# Varying an antibody Fv against methylmalonyl-CoA epimerase

The starting design was an antibody Fv modelled against a bacterial methylmalonyl-CoA epimerase, where it sat across a helix, neighbouring strands and the C-terminal tail.

Target sequence: MKLDHVGIAVTSIEQSRRFYESGLGLPAAPHTEEVAGEKVRVLKLECADPTHIELIESASPDSAIAKFIEKRGPGLHHLCYQTGDIVADIARLKSQGFTPLWDAPRPGADGCLVMFFHPKETFGVLTELAQKSR

Starting design: VH: QVQLVQSGAEVKKPGASVKVSCKASGYTYTDYYINWMRQAPGQGLEWMGWIRAKDLETTYADKFQGRVTFTLDTSISTAYMELSRLRSDDTAVYYCARSPEVLRVSRYWGQGTLVTVSS VL: DVVMTQSPLSLPVTLGQPASISCRSSQSLLDKKGFNQLHWYLQKPGQSPQLLIYLVSYFPSGVPDRFSGSGSGTDFTLKISRVEAEDVGVYYCMQALQLPYTFGQGTKLEIK

Here is the predicted structure of the unmutated complex.
Amino acid sequence: MKLDHVGIAVTSIEQSRRFYESGLGLPAAPHTEEVAGEKVRVLKLECADPTHIELIESASPDSAIAKFIEKRGPGLHHLCYQTGDIVADIARLKSQGFTPLWDAPRPGADGCLVMFFHPKETFGVLTELAQKSR
Amino acid sequence: QVQLVQSGAEVKKPGASVKVSCKASGYTYTDYYINWMRQAPGQGLEWMGWIRAKDLETTYADKFQGRVTFTLDTSISTAYMELSRLRSDDTAVYYCARSPEVLRVSRYWGQGTLVTVSS
Amino acid sequence: DVVMTQSPLSLPVTLGQPASISCRSSQSLLDKKGFNQLHWYLQKPGQSPQLLIYLVSYFPSGVPDRFSGSGSGTDFTLKISRVEAEDVGVYYCMQALQLPYTFGQGTKLEIK
Repeated sequence: MKLDHVGIAVTSIEQSRRFYESGLGLPAAPHTEEVAGEKVRVLKLECADPTHIELIESASPDSAIAKFIEKRGPGLHHLCYQTGDIVADIARLKSQGFTPLWDAPRPGADGCLVMFFHPKETFGVLTELAQKSR
Repeated sequence: QVQLVQSGAEVKKPGASVKVSCKASGYTYTDYYINWMRQAPGQGLEWMGWIRAKDLETTYADKFQGRVTFTLDTSISTAYMELSRLRSDDTAVYYCARSPEVLRVSRYWGQGTLVTVSS
Repeated sequence: DVVMTQSPLSLPVTLGQPASISCRSSQSLLDKKGFNQLHWYLQKPGQSPQLLIYLVSYFPSGVPDRFSGSGSGTDFTLKISRVEAEDVGVYYCMQALQLPYTFGQGTKLEIK
């Protein structure tokens, strides 16, 4: 597996671009993407290929990102690993005793098929698996 | 690797029954389905139904309802398909295939079992 | 039952050339979670079918990058950018939205 991205919860993508895009010089994707199922907007910033920074703001007060920020403030939210076969990886992890967050993978950003594992399963780090469509 | 090994070829007369076995070996997933498909000579694939491992719930395609029975003995990792009241148009290669519960796609296939029904 | 219609049924191709296979369903395959429940299988000569593509455009490990899948609703396409000798066989689309699950007729890919 490869590290796909670091997800960062922010109150405002536009404000946080001051540090990440202007300050660090990380080129931003031309558009934010709305992930309706998660009620968030995301902006991808290039870092080291294939790894990127994902800035995540809430699109609704009941999003998991809004709840995260309310409880812990803005900051590091999750790590995402890119997989070549998410169905096989989930099945293997379940057989090893790790329970995925959902009963089946869901659509994510960038046309990905995604699954999360709760921090209780992952030694404190919310962990995402993502498989890109091809 | 997961491997599915099916019982050998069968020759039956019309009106008889056939029982095909499908044994899994290799490392196993805890939640899965066993699907059954068939393929008549020179023709395409036809889905017959499945059995769910966790509770042995079966689903049969309407075409086979009342003639087919799926069973699964999890203690020996072996699935069975029994088709009764055979007729000549039941001549086909019969496949078992295993799918994970999280996405019910047939990932691992048996080698197939030729069942020939002739008078 | 959902009827799956493939085109062409016979596909002779020169090695190294692209190939494209169409699959059309009699009703939309889009489920409530936003996935099109459409899968592709390849049956090589003398072998059992093998899973090639799931959910239109996702791949199990070991499938070469020259394969791609696309489509939504009722119209789906499998493409091979450069056909190799090992790609010979019969390609089936299959819907898994409604019981009974149904396959297309198959597309036989051959090297000419």

Binder residues are marked HC (heavy chain) or LC (light chain) and numbered sequentially along each chain. All structures and changes in binding were computed, with none measured experimentally.

On the target's helix, HC Val102 and HC Leu103 rested against Ile90 and Val87, respectively. Nearby, HC Asp31 formed a salt bridge with target Lys94, and HC Arg107 formed one with target Asp85. The light chain's first binding loop, CDR-L1, covered the target around Pro107, while CDR-L2 and the adjoining framework followed the tail from Gln131 to Arg134. Each variant was compared with the baseline, the best design up to that point.

## CDR-H3 and the helix

HC R104P replaced an arginine that had no lasting contact with the target. Following this mutation, the Fv was predicted to bind more strongly, and it became the baseline. The proline made no stable contact either, but LC Tyr54 gained a hydrogen bond to target Asp85, and heavy-chain packing shifted along the helix. Proline restricts the backbone, so it may have held the loop in a useful shape.

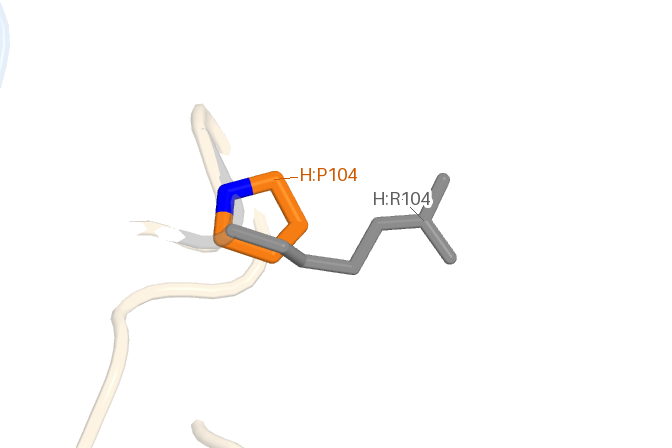
HC R104P, with no target residue near enough to draw; close-ups show the old side chain in gray, the new one in orange and target residues in blue. Only one of the repeated predictions is pictured each time, with dashes for its possible hydrogen bonds; a bond that most other predictions lack is treated as absent in the text.

HC L103I altered a leucine lying against target Val87. Once it was introduced, the Fv became a weaker binder in the model. Isoleucine kept that contact and reached target Pro105, but LC Tyr54 lost its hydrogen bonds to target Asp85 and Ile86. Branching closer to the backbone may have nudged the neighbouring interface out of place.

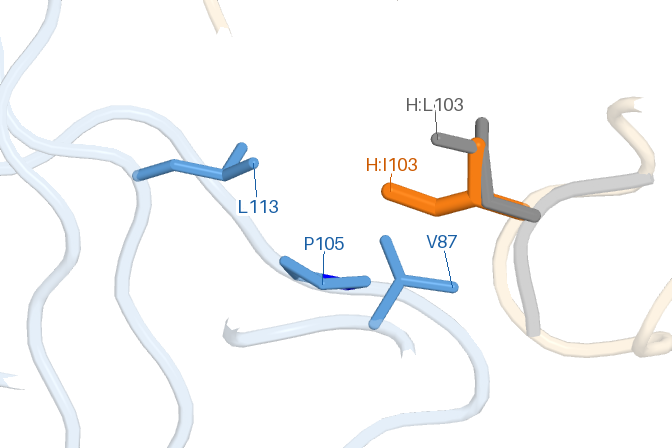
HC L103I beside target Val87, Pro105 and Leu113.

## Polar contacts at either end of the helix

LC S61G removed the side chain of a serine whose backbone hydrogen-bonded to target Asp85. Against the baseline, the variant roughly tied on predicted affinity and was set aside. Glycine kept the bond, which probably explains why the hydroxyl was dispensable.

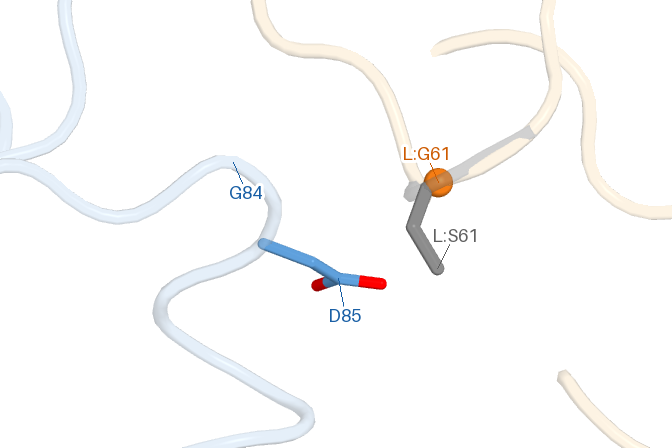
LC S61G beside target Gly84 and Asp85.

HC D31Y replaced the aspartate that touched target Lys94 and paired with its charge. Predicted affinity was essentially unaltered, so aspartate stayed. Tyrosine lost the salt bridge but still lay against the lysine. An exposed ion pair competes with water and may have been worth little more than the ring's packing.

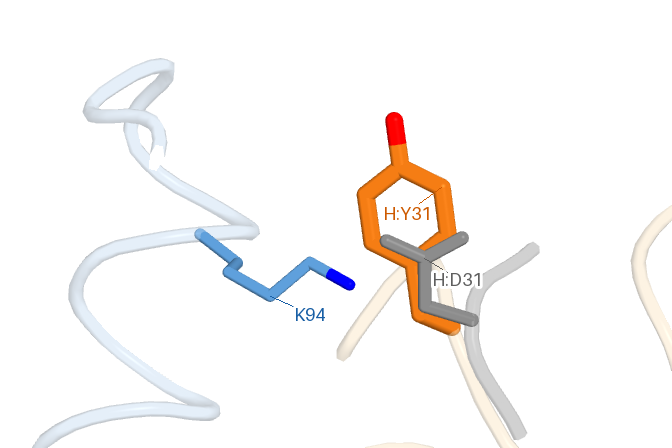
HC D31Y beside target Lys94.

## CDR-L1 and the light-chain framework

LC F35V shrank a phenylalanine that spanned target Pro105, Arg106, Pro107 and Leu113. The mutation was predicted to strengthen binding and was carried forward. Valine touched only Pro107, while LC Tyr54 gained contact with target Ile86 and LC Tyr58 with target Cys112. The bulky ring may have kept these neighbours from settling, despite its own broad contact.

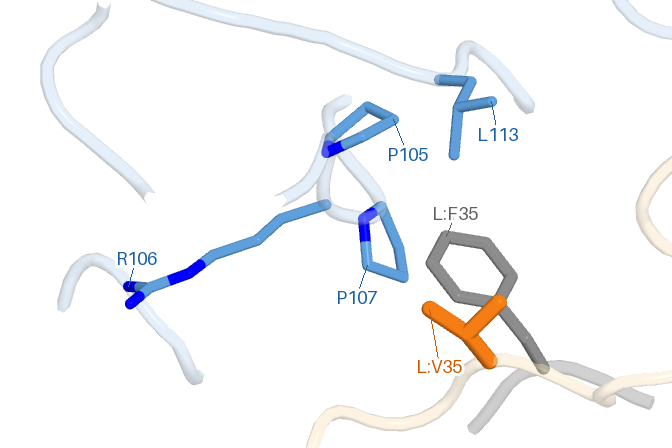
LC F35V beside target Pro105, Arg106, Pro107 and Leu113.

One variant combined LC V35I with LC Y54H. The valine had touched target Pro107, while the tyrosine lay against target Ile86 and Val87 and hydrogen-bonded to Asp85, Gln131 and the Ile86 backbone. Following both mutations, the Fv was expected to bind more weakly. Isoleucine added contact with target Arg106, but histidine retained only the Val87 contact. The lost hydrogen bonds were a plausible cause, though this pair alone could not establish that.

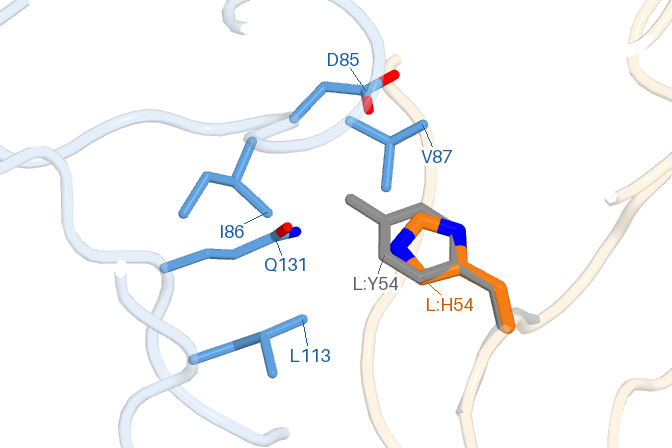
LC Y54H beside target Asp85, Ile86, Val87, Leu113 and Gln131.

## CDR-L2 and the target's tail

LC P60G replaced a proline that only grazed target Gly84 and Asp85. With glycine in place, the Fv became a weaker predicted binder. The contacts were unchanged and offered no explanation, although glycine's flexibility may have loosened the loop.

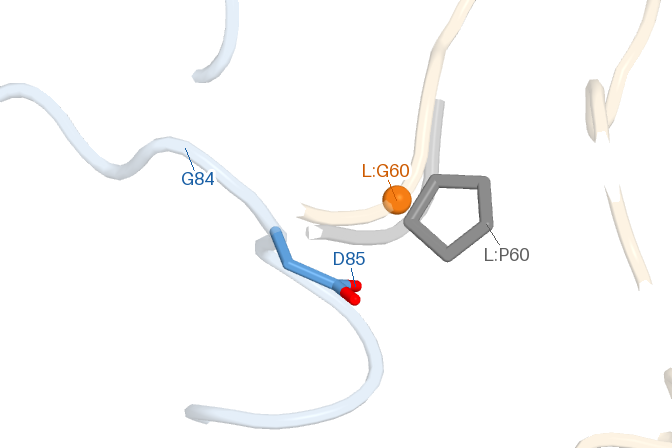
LC P60G beside target Gly84 and Asp85.

LC Y58N replaced a tyrosine that hydrogen-bonded to the target's Gly111 backbone and nestled among Cys112, Leu113, Gln131, Lys132 and Ser133. Against the baseline, this variant lost heavily on computed affinity. It could not be placed reliably on the target, so its contacts were unknown. A short amide probably could not fill the space the ring had occupied.

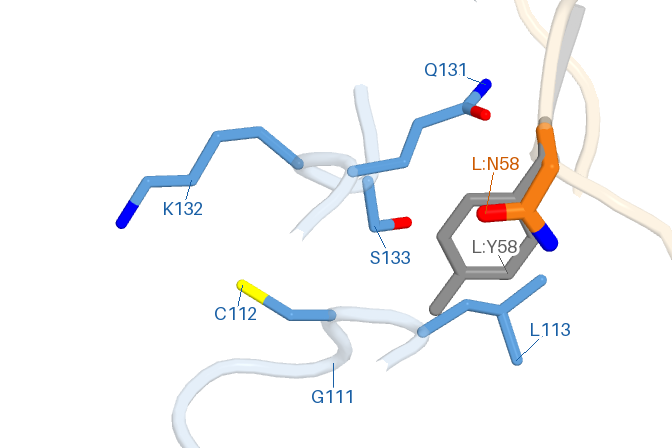
LC Y58N with target Gly111 to Leu113 and Gln131 to Ser133.

LC Y58H changed the same tyrosine, this time with LC L55V at a leucine touching target Leu113. Modelled affinity was about the same, and neither mutation was kept. Valine still reached Leu113, and LC Tyr54 gained packing there and on target Gln131. Histidine preserved the bond to Gly111 and much of the packing, and added a bond to the Gln131 backbone. A smaller polar ring thus seemed adequate, at least in this pairing.

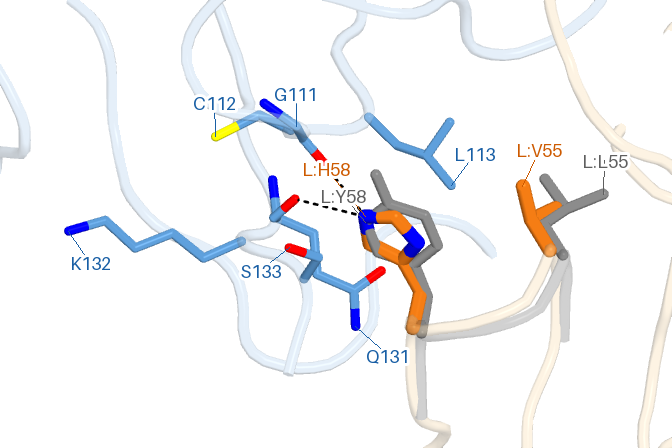
LC Y58H and LC L55V beside target Gly111 to Leu113 and Gln131 to Ser133.

## The loops around target Asp85

HC S106P and LC S61N were introduced together. The HC serine had no persistent target contact, and the LC serine bonded to target Asp85 through its backbone. The pair was predicted to strengthen binding, and both joined the baseline. Asparagine kept the bond and also packed against Asp85, while proline remained without a stable contact. Elsewhere, HC Val102 reached target Ala104 and HC Tyr29 left target Ala91. Loop stiffening, added packing or both could have been responsible.

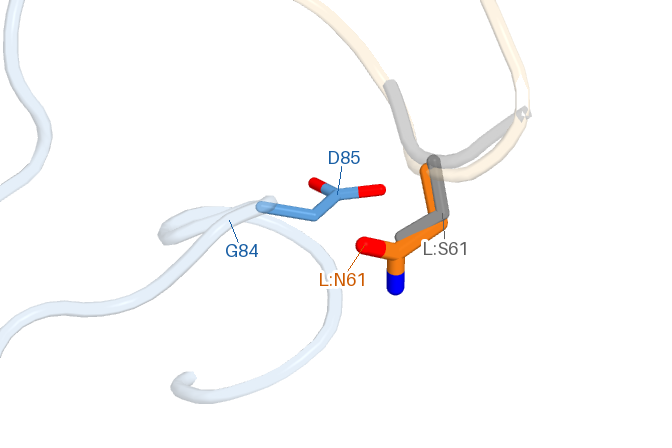
LC S61N beside target Gly84 and Asp85.

## The interface rim and light-chain loops

LC V35I was then tested alone, lengthening the valine on target Pro107. Following this mutation, the Fv was predicted to bind about as strongly as before, and valine stayed. Isoleucine also touched Pro107, suggesting that either small branched side chain fitted. This pointed to LC Y54H as the likelier cause of the earlier loss, although the baseline had since changed.

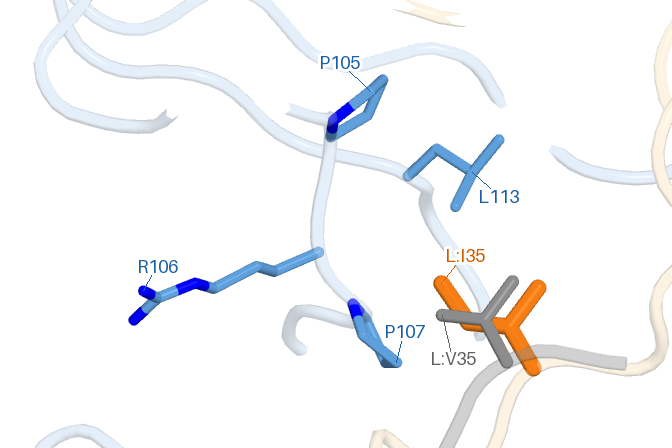
LC V35I beside target Pro105, Arg106, Pro107 and Leu113.

HC Y29V replaced a tyrosine that now rested on target Ser95. Once it was introduced, the modelled Fv became neither a tighter nor a weaker binder, and the baseline stood. Valine made the same contact, so the ring appeared to contribute little.

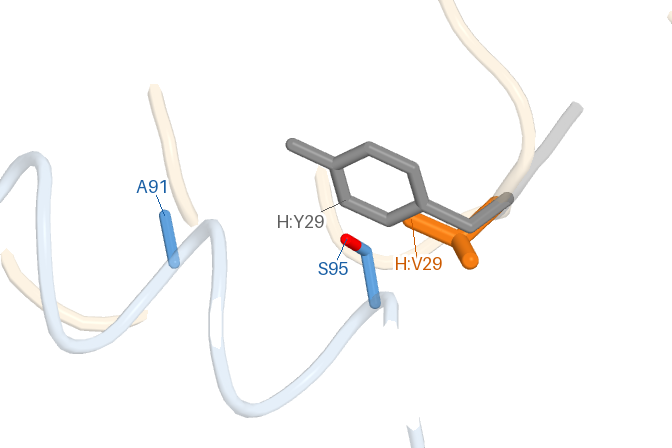
HC Y29V beside target Ala91 and Ser95.

LC G34Y and LC Y58Q changed a glycine that skimmed target Pro107 and the tyrosine lodged between target Leu113 and the tail. Against the baseline, the variant lost on predicted affinity. The new tyrosine reached target Gly37. Glutamine touched target Leu113 and Gln131 and bonded to Ser133, but lost the Gly111 bond and some packing. This fitted a preference for a ring at LC position 58, though either mutation could have contributed.

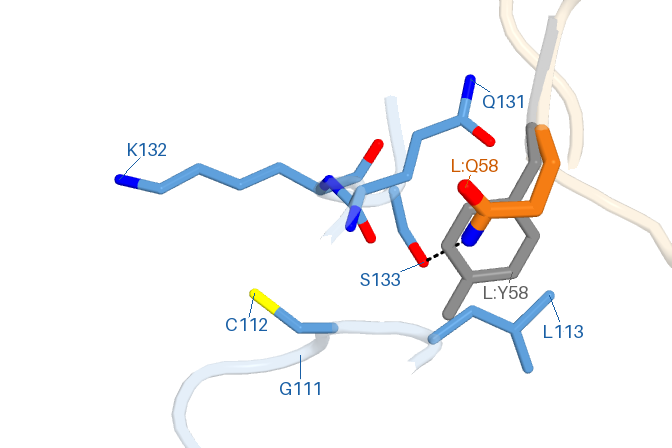
LC Y58Q beside target Gly111 to Leu113 and Gln131 to Ser133.

LC K33R replaced a lysine that by now lay against target Arg106, another positive residue. Computed affinity was essentially unaltered, so lysine remained. Arginine formed a salt bridge with target Asp103 but stayed close to Arg106, and that unresolved repulsion may have limited any benefit.

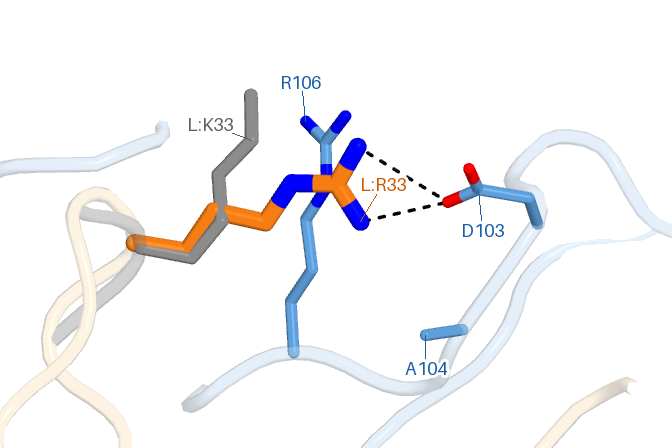
LC K33R beside target Asp103, Ala104 and Arg106.

LC P60Y put an aromatic ring in place of the proline that brushed target Gly84 and Asp85. It was predicted to weaken binding greatly. The tyrosine packed against Asp85, but LC Tyr54 lost its hydrogen bond to that residue, and heavy-chain contacts shifted along the helix. Together with the glycine result, this suggested that proline's backbone constraint mattered, with extra bulk adding to the disruption.

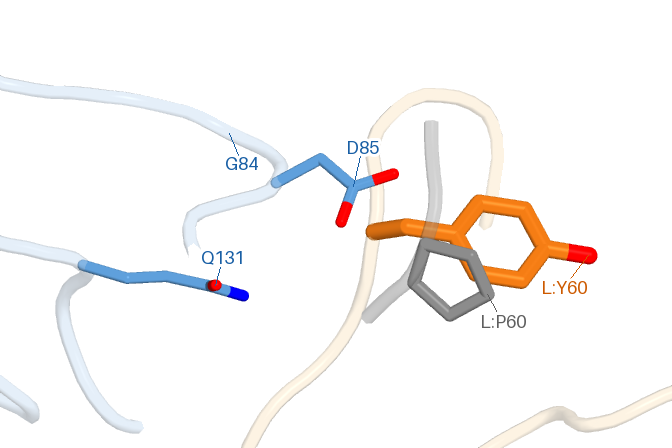
LC P60Y beside target Gly84, Asp85 and Gln131.

## What this target wants from a binder

The best design carried HC R104P, HC S106P, LC F35V and LC S61N. It was predicted to bind far more strongly than the start, with moderate confidence in its modelled interface.

Best design: VH: QVQLVQSGAEVKKPGASVKVSCKASGYTYTDYYINWMRQAPGQGLEWMGWIRAKDLETTYADKFQGRVTFTLDTSISTAYMELSRLRSDDTAVYYCARSPEVLPVPRYWGQGTLVTVSS VL: DVVMTQSPLSLPVTLGQPASISCRSSQSLLDKKGVNQLHWYLQKPGQSPQLLIYLVSYFPNGVPDRFSGSGSGTDFTLKISRVEAEDVGVYYCMQALQLPYTFGQGTKLEIK

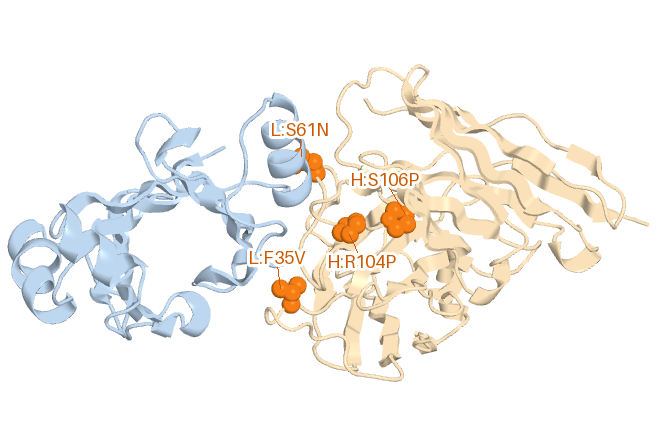
The whole final complex, with the target in pale blue, the binder in pale orange and side chains that differ from the start as orange spheres.

The predictions favored an interface built around the light chain. LC position 58 suited a hydrogen-bonding ring between target Leu113 and the tail: tyrosine, or histidine when paired with LC L55V. LC Tyr54 appeared to tie target Asp85, Ile86 and Gln131 together, and leucine suited HC position 103 against target Val87. At LC position 35, valine or isoleucine was enough to cover target Pro107.

Loop shape seemed to matter too. The predictions favored proline at HC position 104 and LC position 60, along with the pairing of HC Pro106 and LC Asn61. HC positions 29 and 31 and LC position 33 tolerated the substitutions tried. The changes to avoid, as modelled, were amides at LC position 58, phenylalanine at LC position 35, glycine or tyrosine at LC position 60, and mutations that gained a local contact while breaking the hydrogen bonds of LC Tyr54.